Substitutions in a minibinder against a TfoX N-terminal domain-containing protein

The target was a TfoX N-terminal domain-containing protein from Pseudomonadota.

Target sequence: MAVSREFLDHVQDALTSLGAVRVRRMFGGAGLYWQDVFFAILSEETLYFRVDEKTEPDYIAAGCDPFIYQQRGKTVKLPYYAVPEALFDEPESMEAWARDAIAAALRVKKKES

Starting binder sequence: SEALARALMLVRDLVINPSLVERQIRRVRTGRYPPEFLENFAELAEDYAEETRSPRERRLFERLARATRETARRQAQ

Computed backbone of the complex, before any changes:
Amino acid sequence: MAVSREFLDHVQDALTSLGAVRVRRMFGGAGLYWQDVFFAILSEETLYFRVDEKTEPDYIAAGCDPFIYQQRGKTVKLPYYAVPEALFDEPESMEAWARDAIAAALRVKKKES
Amino acid sequence: SEALARALMLVRDLVINPSLVERQIRRVRTGRYPPEFLENFAELAEDYAEETRSPRERRLFERLARATRETARRQAQ
Repeated sequence: MAVSREFLDHVQDALTSLGAVRVRRMFGGAGLYWQDVFFAILSEETLYFRVDEKTEPDYIAAGCDPFIYQQRGKTVKLPYYAVPEALFDEPESMEAWARDAIAAALRVKKKES
Repeated sequence: SEALARALMLVRDLVINPSLVERQIRRVRTGRYPPEFLENFAELAEDYAEETRSPRERRLFERLARATRETARRQAQ
């Protein structure tokens, strides 16, 4: 399912404070990168942020759903959660949650290297 | 499954850094990977090759998929 231009623009506007966020369309959605760090997914008009064990509880407490990838009858939960919709109206909170997603992605890369 | 997640995340890393695809081909050929990982990784590489509008990316990811499937067949023998 393709990501609409409208939604992509909406998300990019919400993330302006991060500076240049790169977008790559793939697998019917899109990936968002900050300095080559994959930190977010756009899928079915929903924005998902990367989590790790430190940040996942905040999303669960907010009642956010995890990202479930499915194709060819296969499914898997990926370490990304839908952001609270209220963040689109709260620029400082959106920036903080996005920076936490980038940090989570970086922590995971360090453990795997 | 974890093998699908690993494969998907690796493909995403290669999409942003396509110069690393050649190295990944060598790693696939010389490494030891679970059969489920190889199956998923090849399928995802093929999917991206079909989706991309870049002829260079298409060729790279087709080669990656081919190498991955060849390795899977060799390991199954």

Every structure and binding outcome here was predicted, and none was measured.

The first candidate carried L4R, replacing a leucine in the binder's first helix that rested against the target's Tyr69, Lys74 and Val76. The predicted verdict was strongly destabilizing for binding, so the starting design remained the reference, the best design so far. Arg4 lost the Tyr69 and Val76 contacts and sat near the target's Arg72 and Lys74, probably trading hydrophobic packing for charge repulsion.

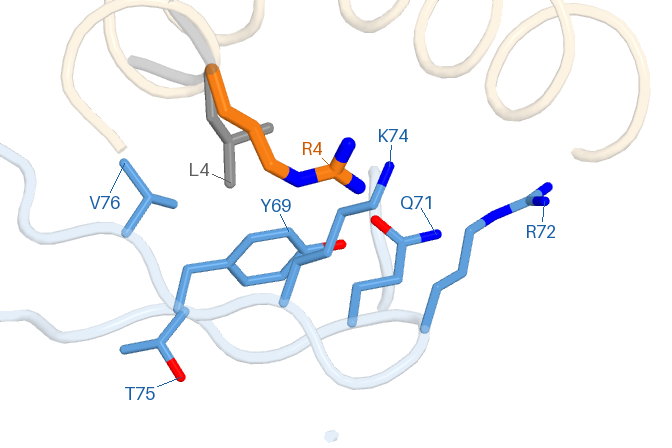
L4R near target Tyr69, Arg72, Lys74 and Val76, with the old side chain gray, the new one orange and target residues blue. The close-ups each come from a single predicted structure, whose polar contacts are dashed; the text counts only contacts that most of the models share.

M9N changed a first-helix methionine that lay against the target's Pro79. In predicted binding, this candidate was superior to the reference and took its place. Asn9 only grazed the target's Arg50, so the contacts did not explain the gain.

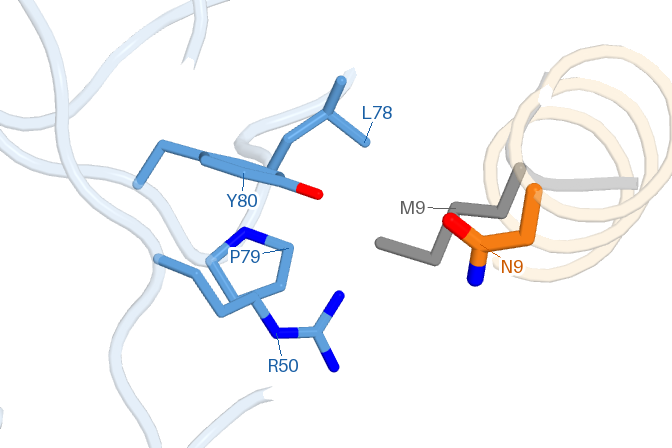
M9N beside target Arg50 and Pro79.

L8H/I16R replaced the binder's Leu8, which touched target Phe27, Tyr69 and Leu78, and its Ile16, which touched target Arg22, Arg24, Tyr33 and Asp36. Binding was expected to fall sharply. The binder could not be placed reliably, perhaps because two hydrophobic contact residues had become polar at once.

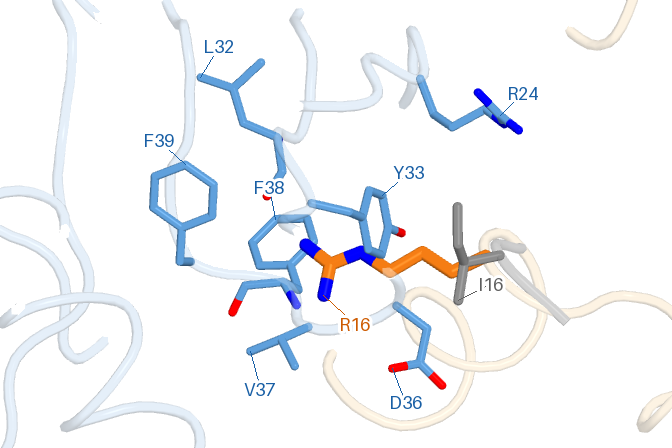
I16R near target Arg24, Tyr33 and Asp36, with the candidate overlaid on the reference pose.

N17P altered a binder loop residue that hydrogen-bonded to the target's Asp36. With proline swapped in, the model gave a much weaker binder with no dependable pose. Proline cannot donate that hydrogen bond and also restricts the backbone, and either could have mattered.

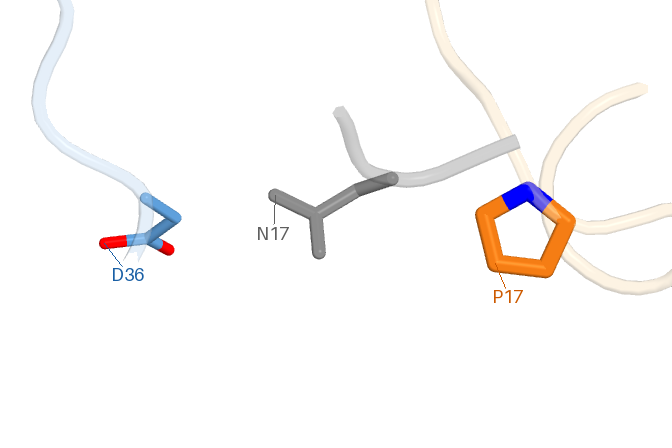
N17P near target Asp36, with the candidate overlaid on the reference pose.

L8Y/I16M returned to the leucine by the target's Phe27 and the isoleucine by its Tyr33. The pair was computed to destabilize binding. Tyr8 kept the leucine's partners, while Met16 held target Tyr33 and Asp36 but lost Arg22 and Arg24. A poorer fit at position 16 was plausible, though neither substitution was tested alone.

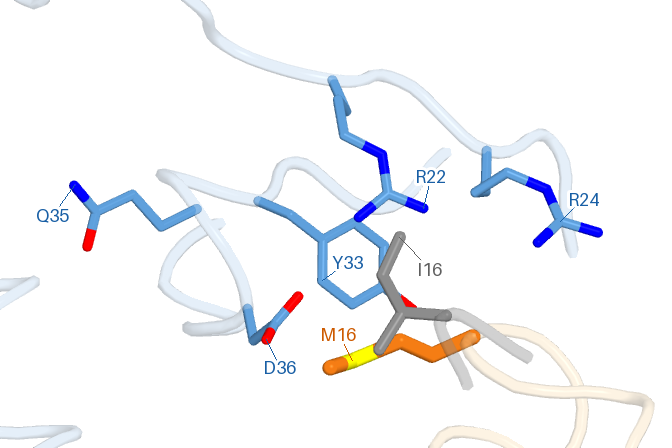
I16M among target Arg22, Arg24, Tyr33 and Asp36.

In the binder's third helix, E39S/E43Y replaced two glutamates that formed salt bridges with the target's Lys74; Glu43 also leaned on target Arg72. For binding, this candidate was predicted to be far inferior to the reference. Ser39 hydrogen-bonded to Arg72, and Tyr43 lay against target Gln71 and Arg72. The binder's Glu36 picked up Lys74, but apparently could not make up for two lost negative charges.

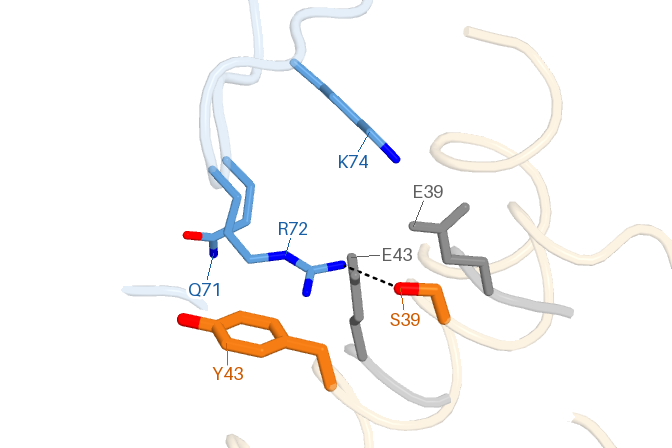
E39S/E43Y facing target Gln71, Arg72 and Lys74.

I16Y put an aromatic ring where isoleucine met the target's Arg22, Arg24, Tyr33 and Asp36. Expected binding decreased. Tyr16 touched target Tyr33, Gln35 and Asp36 but neither arginine, suggesting that the compact, branched isoleucine fitted better against their side chains.

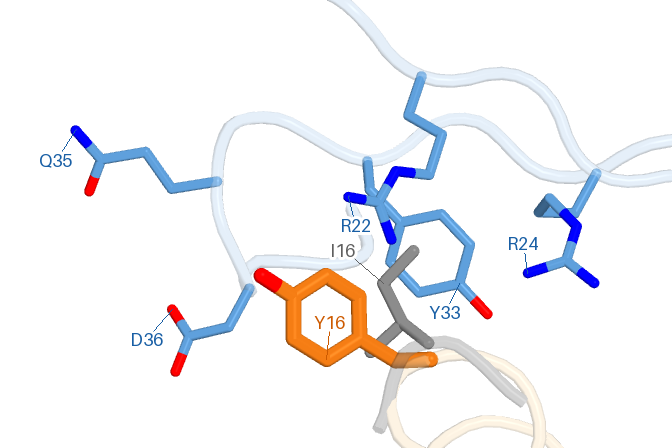
I16Y among target Arg22, Arg24, Tyr33, Gln35 and Asp36.

F41L/A45S changed two third-helix residues that had no lasting contact with the target. The result was a stronger binder in the prediction, and it became the reference. Neither new residue made steady contact either, although the binder's Leu4 now reached target Lys74 and its Arg12 lay against target Tyr33. The helices may have settled differently, but the credit could not be divided between the substitutions.

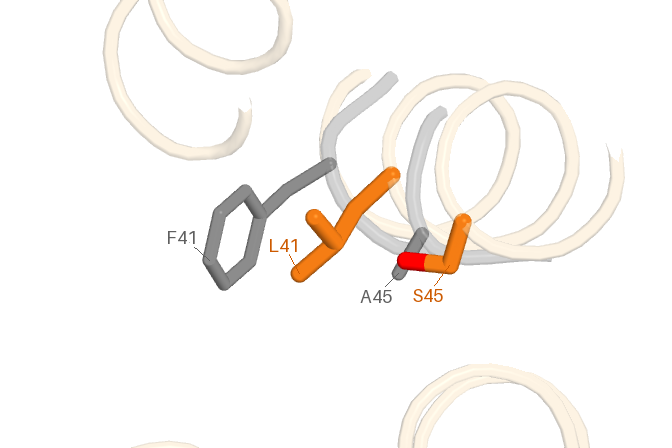
F41L/A45S, with no target residue near enough to be drawn.

L4M/R12E replaced Leu4, then against target Tyr69, Lys74, Thr75 and Val76, and Arg12, which touched target Tyr33 and Phe38 near the like-charged Arg50. The computed effect on binding was neutral, and the pair was not kept. Glu12 gained a salt bridge to Arg50 and a hydrogen bond to target Tyr80, while Met4 touched only target Val76 and Leu78. Gains and losses may have cancelled.

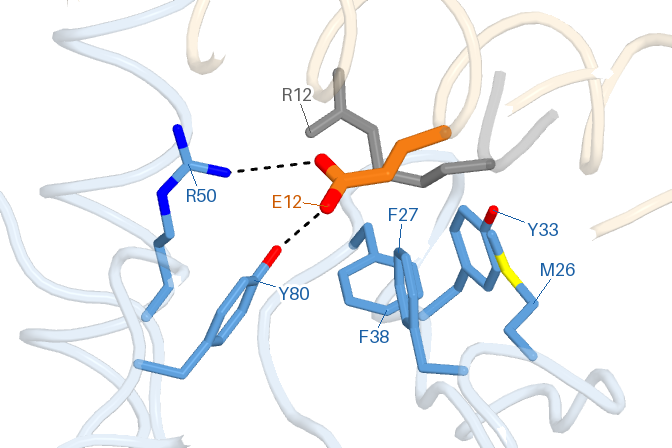
R12E near target Tyr33, Phe38, Arg50 and Tyr80.

L8V/R12F changed that same arginine and shortened the leucine lying on target Phe27, Tyr69 and Leu78. Modelled binding was far poorer than the reference's. Phe12 spread over target Met26, Phe27, Gly31, Tyr33 and Phe38, but Val8 retained only Leu78. Valine was probably too short to fill the leucine's space.

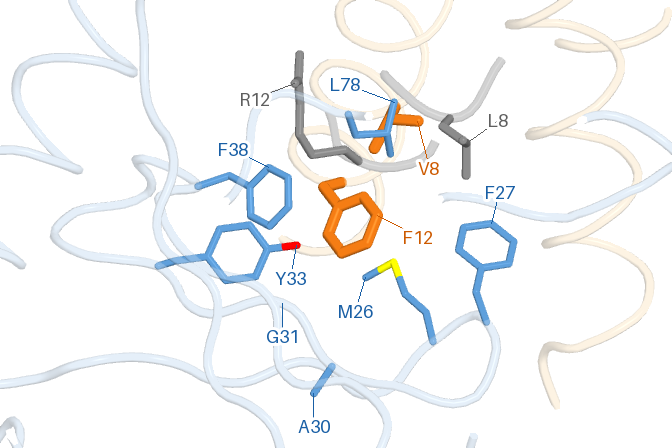
L8V/R12F with target Met26, Phe27, Tyr33, Phe38 and Leu78.

R12M changed only the arginine beside the target's Tyr33, Phe38 and Arg50. Binding was expected to increase, and this candidate became the reference. Met12 kept the backbone hydrogen bond to Tyr33, stayed against both aromatic rings and added target Met26. A neutral, flexible side chain likely suited this hydrophobic patch while ending the repulsion from Arg50.

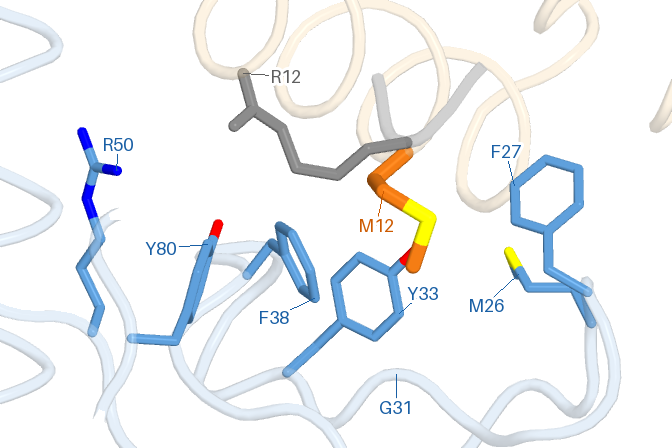
R12M among target Met26, Tyr33, Phe38 and Arg50.

E51W replaced a third-helix glutamate that touched the target's Met26 and hydrogen-bonded to the backbone of its Phe27. With tryptophan in place, the binder was predicted to be weaker. Trp51 lay against target Arg25 and Met26, but that packing seemingly did not repay the lost hydrogen bond.

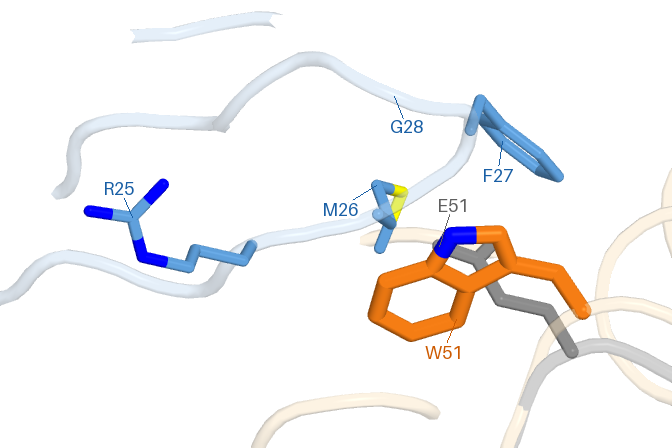
E51W beside target Arg25, Met26 and Phe27.

M12F/I16A changed the methionine on target Met26, Tyr33 and Phe38 and the isoleucine on target Arg22, Arg24 and Tyr33. The prediction was a large destabilization of binding. Phe12 found several hydrophobic partners, whereas Ala16 packed only against Tyr33, with a backbone hydrogen bond to Arg22. Losing the isoleucine's bulk was the likelier cause.

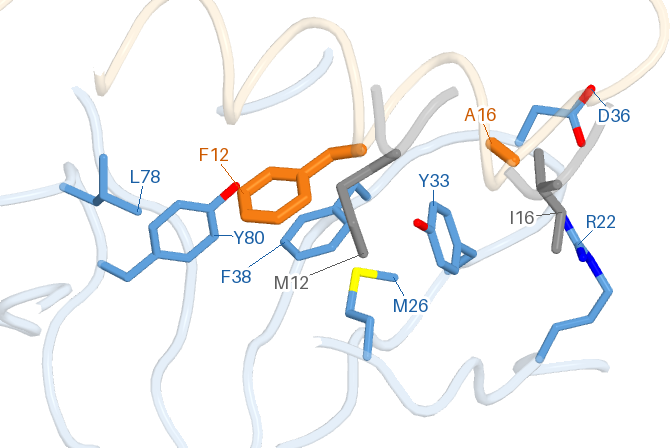
M12F/I16A with target Arg22, Met26, Tyr33 and Phe38.

I16Y/D47L replaced the same isoleucine along with the binder's Asp47, which touched target Phe27 and formed a salt bridge with target Arg72. This candidate fell below the reference in predicted binding. Tyr16 made hydrogen bonds to target Arg22 and Gln35 but left Arg24, and Leu47 kept Phe27 without the salt bridge. Tyrosine had already fared worse alone, so the leucine's share was unclear.

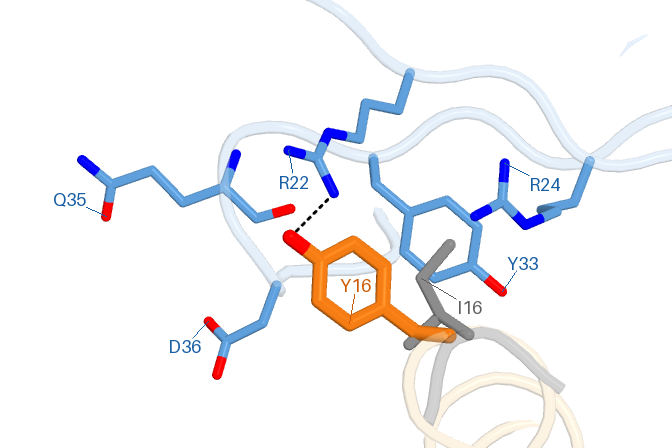
I16Y near target Arg22, Arg24, Tyr33 and Gln35.

M12F was then tried alone, at the methionine touching target Met26, Tyr33 and Phe38. Binding was expected to stay level, and the reference kept Met12. Phe12 covered target Met26, Phe27 and Phe38 and preserved the backbone hydrogen bond, apparently an equivalent fit. This pointed to I16A as the costly part of M12F/I16A and, less directly, to L8V in L8V/R12F.

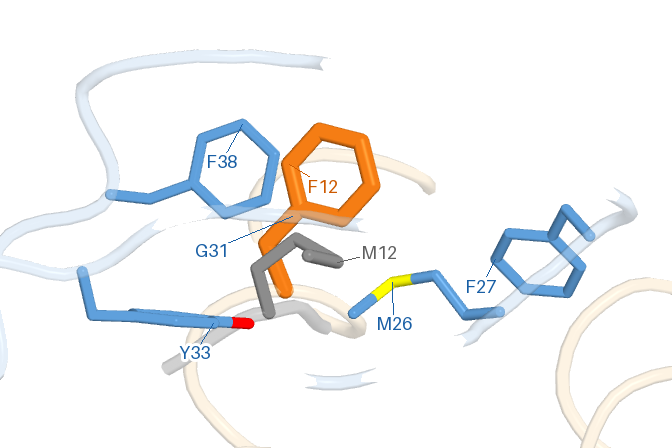
M12F among target Met26, Phe27, Tyr33 and Phe38.

L4I/E43N altered the leucine on target Tyr69, Val76 and Leu78 and the glutamate on target Arg72 and Lys74. The binder ended up much weaker in the model. Ile4 lost Tyr69, Asn43 lost the salt bridge to Lys74, and the binder's Asn40 no longer hydrogen-bonded to that lysine. Both shape and charge may have contributed.

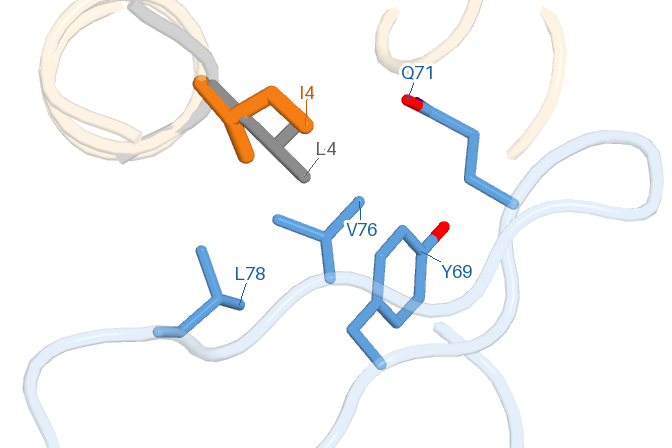
L4I beside target Tyr69, Val76 and Leu78.

M12I/E51I replaced two binder residues that touched the target's Met26, one also resting on target Tyr33 and Phe38, the other bonded to the target's Phe27 backbone. The computed verdict was severely destabilizing for binding. No trustworthy pose emerged, so there were no contacts to explain it, though isoleucine could not have supplied the glutamate's hydrogen bond.

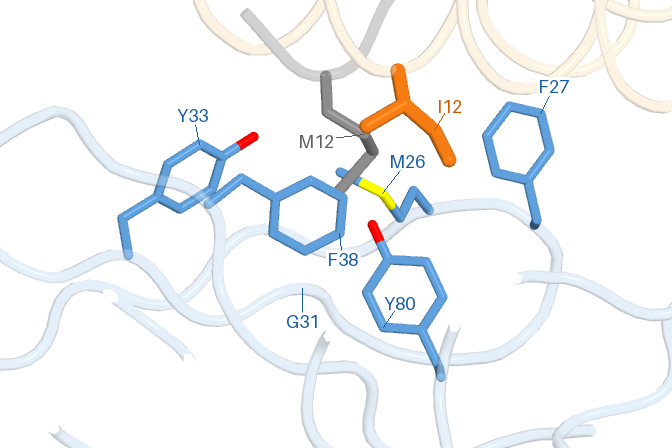
M12I with target Met26, Tyr33 and Phe38.

R69H changed an arginine in the binder's fourth helix that sat near the target's Arg72. Predicted binding was on par with the reference, which stayed unchanged. His69 made no persistent contact, suggesting that the like-charge pairing had cost little.

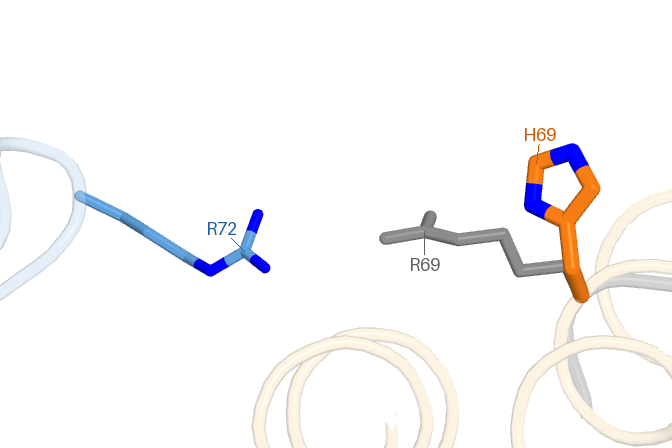
R69H near target Arg72.

Y48H replaced a third-helix tyrosine that hydrogen-bonded to the target's Arg24 and lay against its Met26 and Phe27. Binding was expected to decrease. His48 only brushed target Arg25, Met26 and Phe27, and was probably too short to provide either the packing or the hydrogen bond.

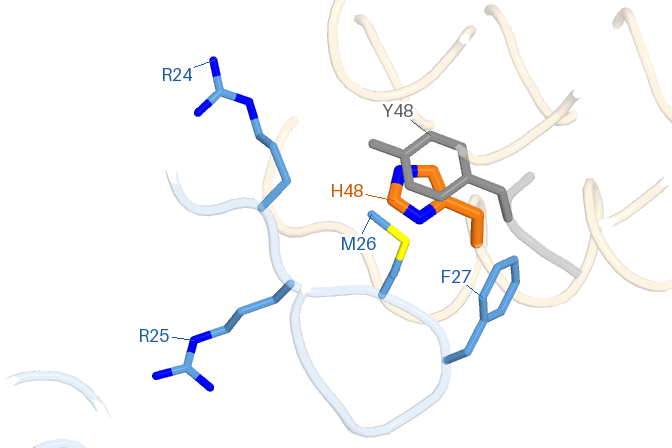
Y48H beside target Arg24, Arg25, Met26 and Phe27.

The best design overall was the R12M candidate, carrying M9N/R12M/F41L/A45S relative to the start. It was predicted to bind far better than the starting design, with a confidently modelled interface.

Final binder sequence: SEALARALNLVMDLVINPSLVERQIRRVRTGRYPPEFLENLAELSEDYAEETRSPRERRLFERLARATRETARRQAQ

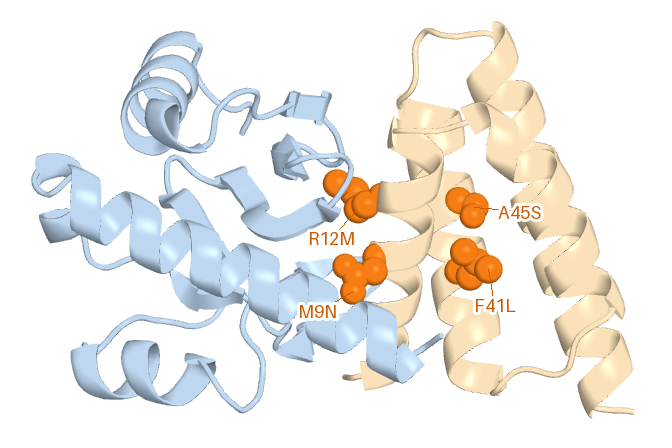
The final complex, with the target pale blue, the binder pale orange and the substituted side chains as orange spheres.

The predictions favored a hydrophobic face on the binder's first helix. Leu4 met the target's Tyr69, Val76 and Leu78, Leu8 met its Phe38, and methionine or phenylalanine at position 12 covered its Met26 and Phe38. Further along, the binder's Val15 and Ile16 rested against target Arg24, and every candidate that replaced Ile16 fared worse. Asn9 and the Leu41/Ser45 pair were also favored, for reasons the contacts left open.

Around that face, the predictions favored acidic and hydrogen-bonding side chains: binder Glu39, Glu43 and Asp47 toward target Arg72 and Lys74, binder Tyr48 toward target Arg24, and binder Glu51 toward the target's Phe27 backbone. They argued against a positive charge at binder position 4, small residues at 8 or 16, tyrosine at 16, proline at 17, and giving up the third helix's salt bridges and hydrogen bonds for extra bulk.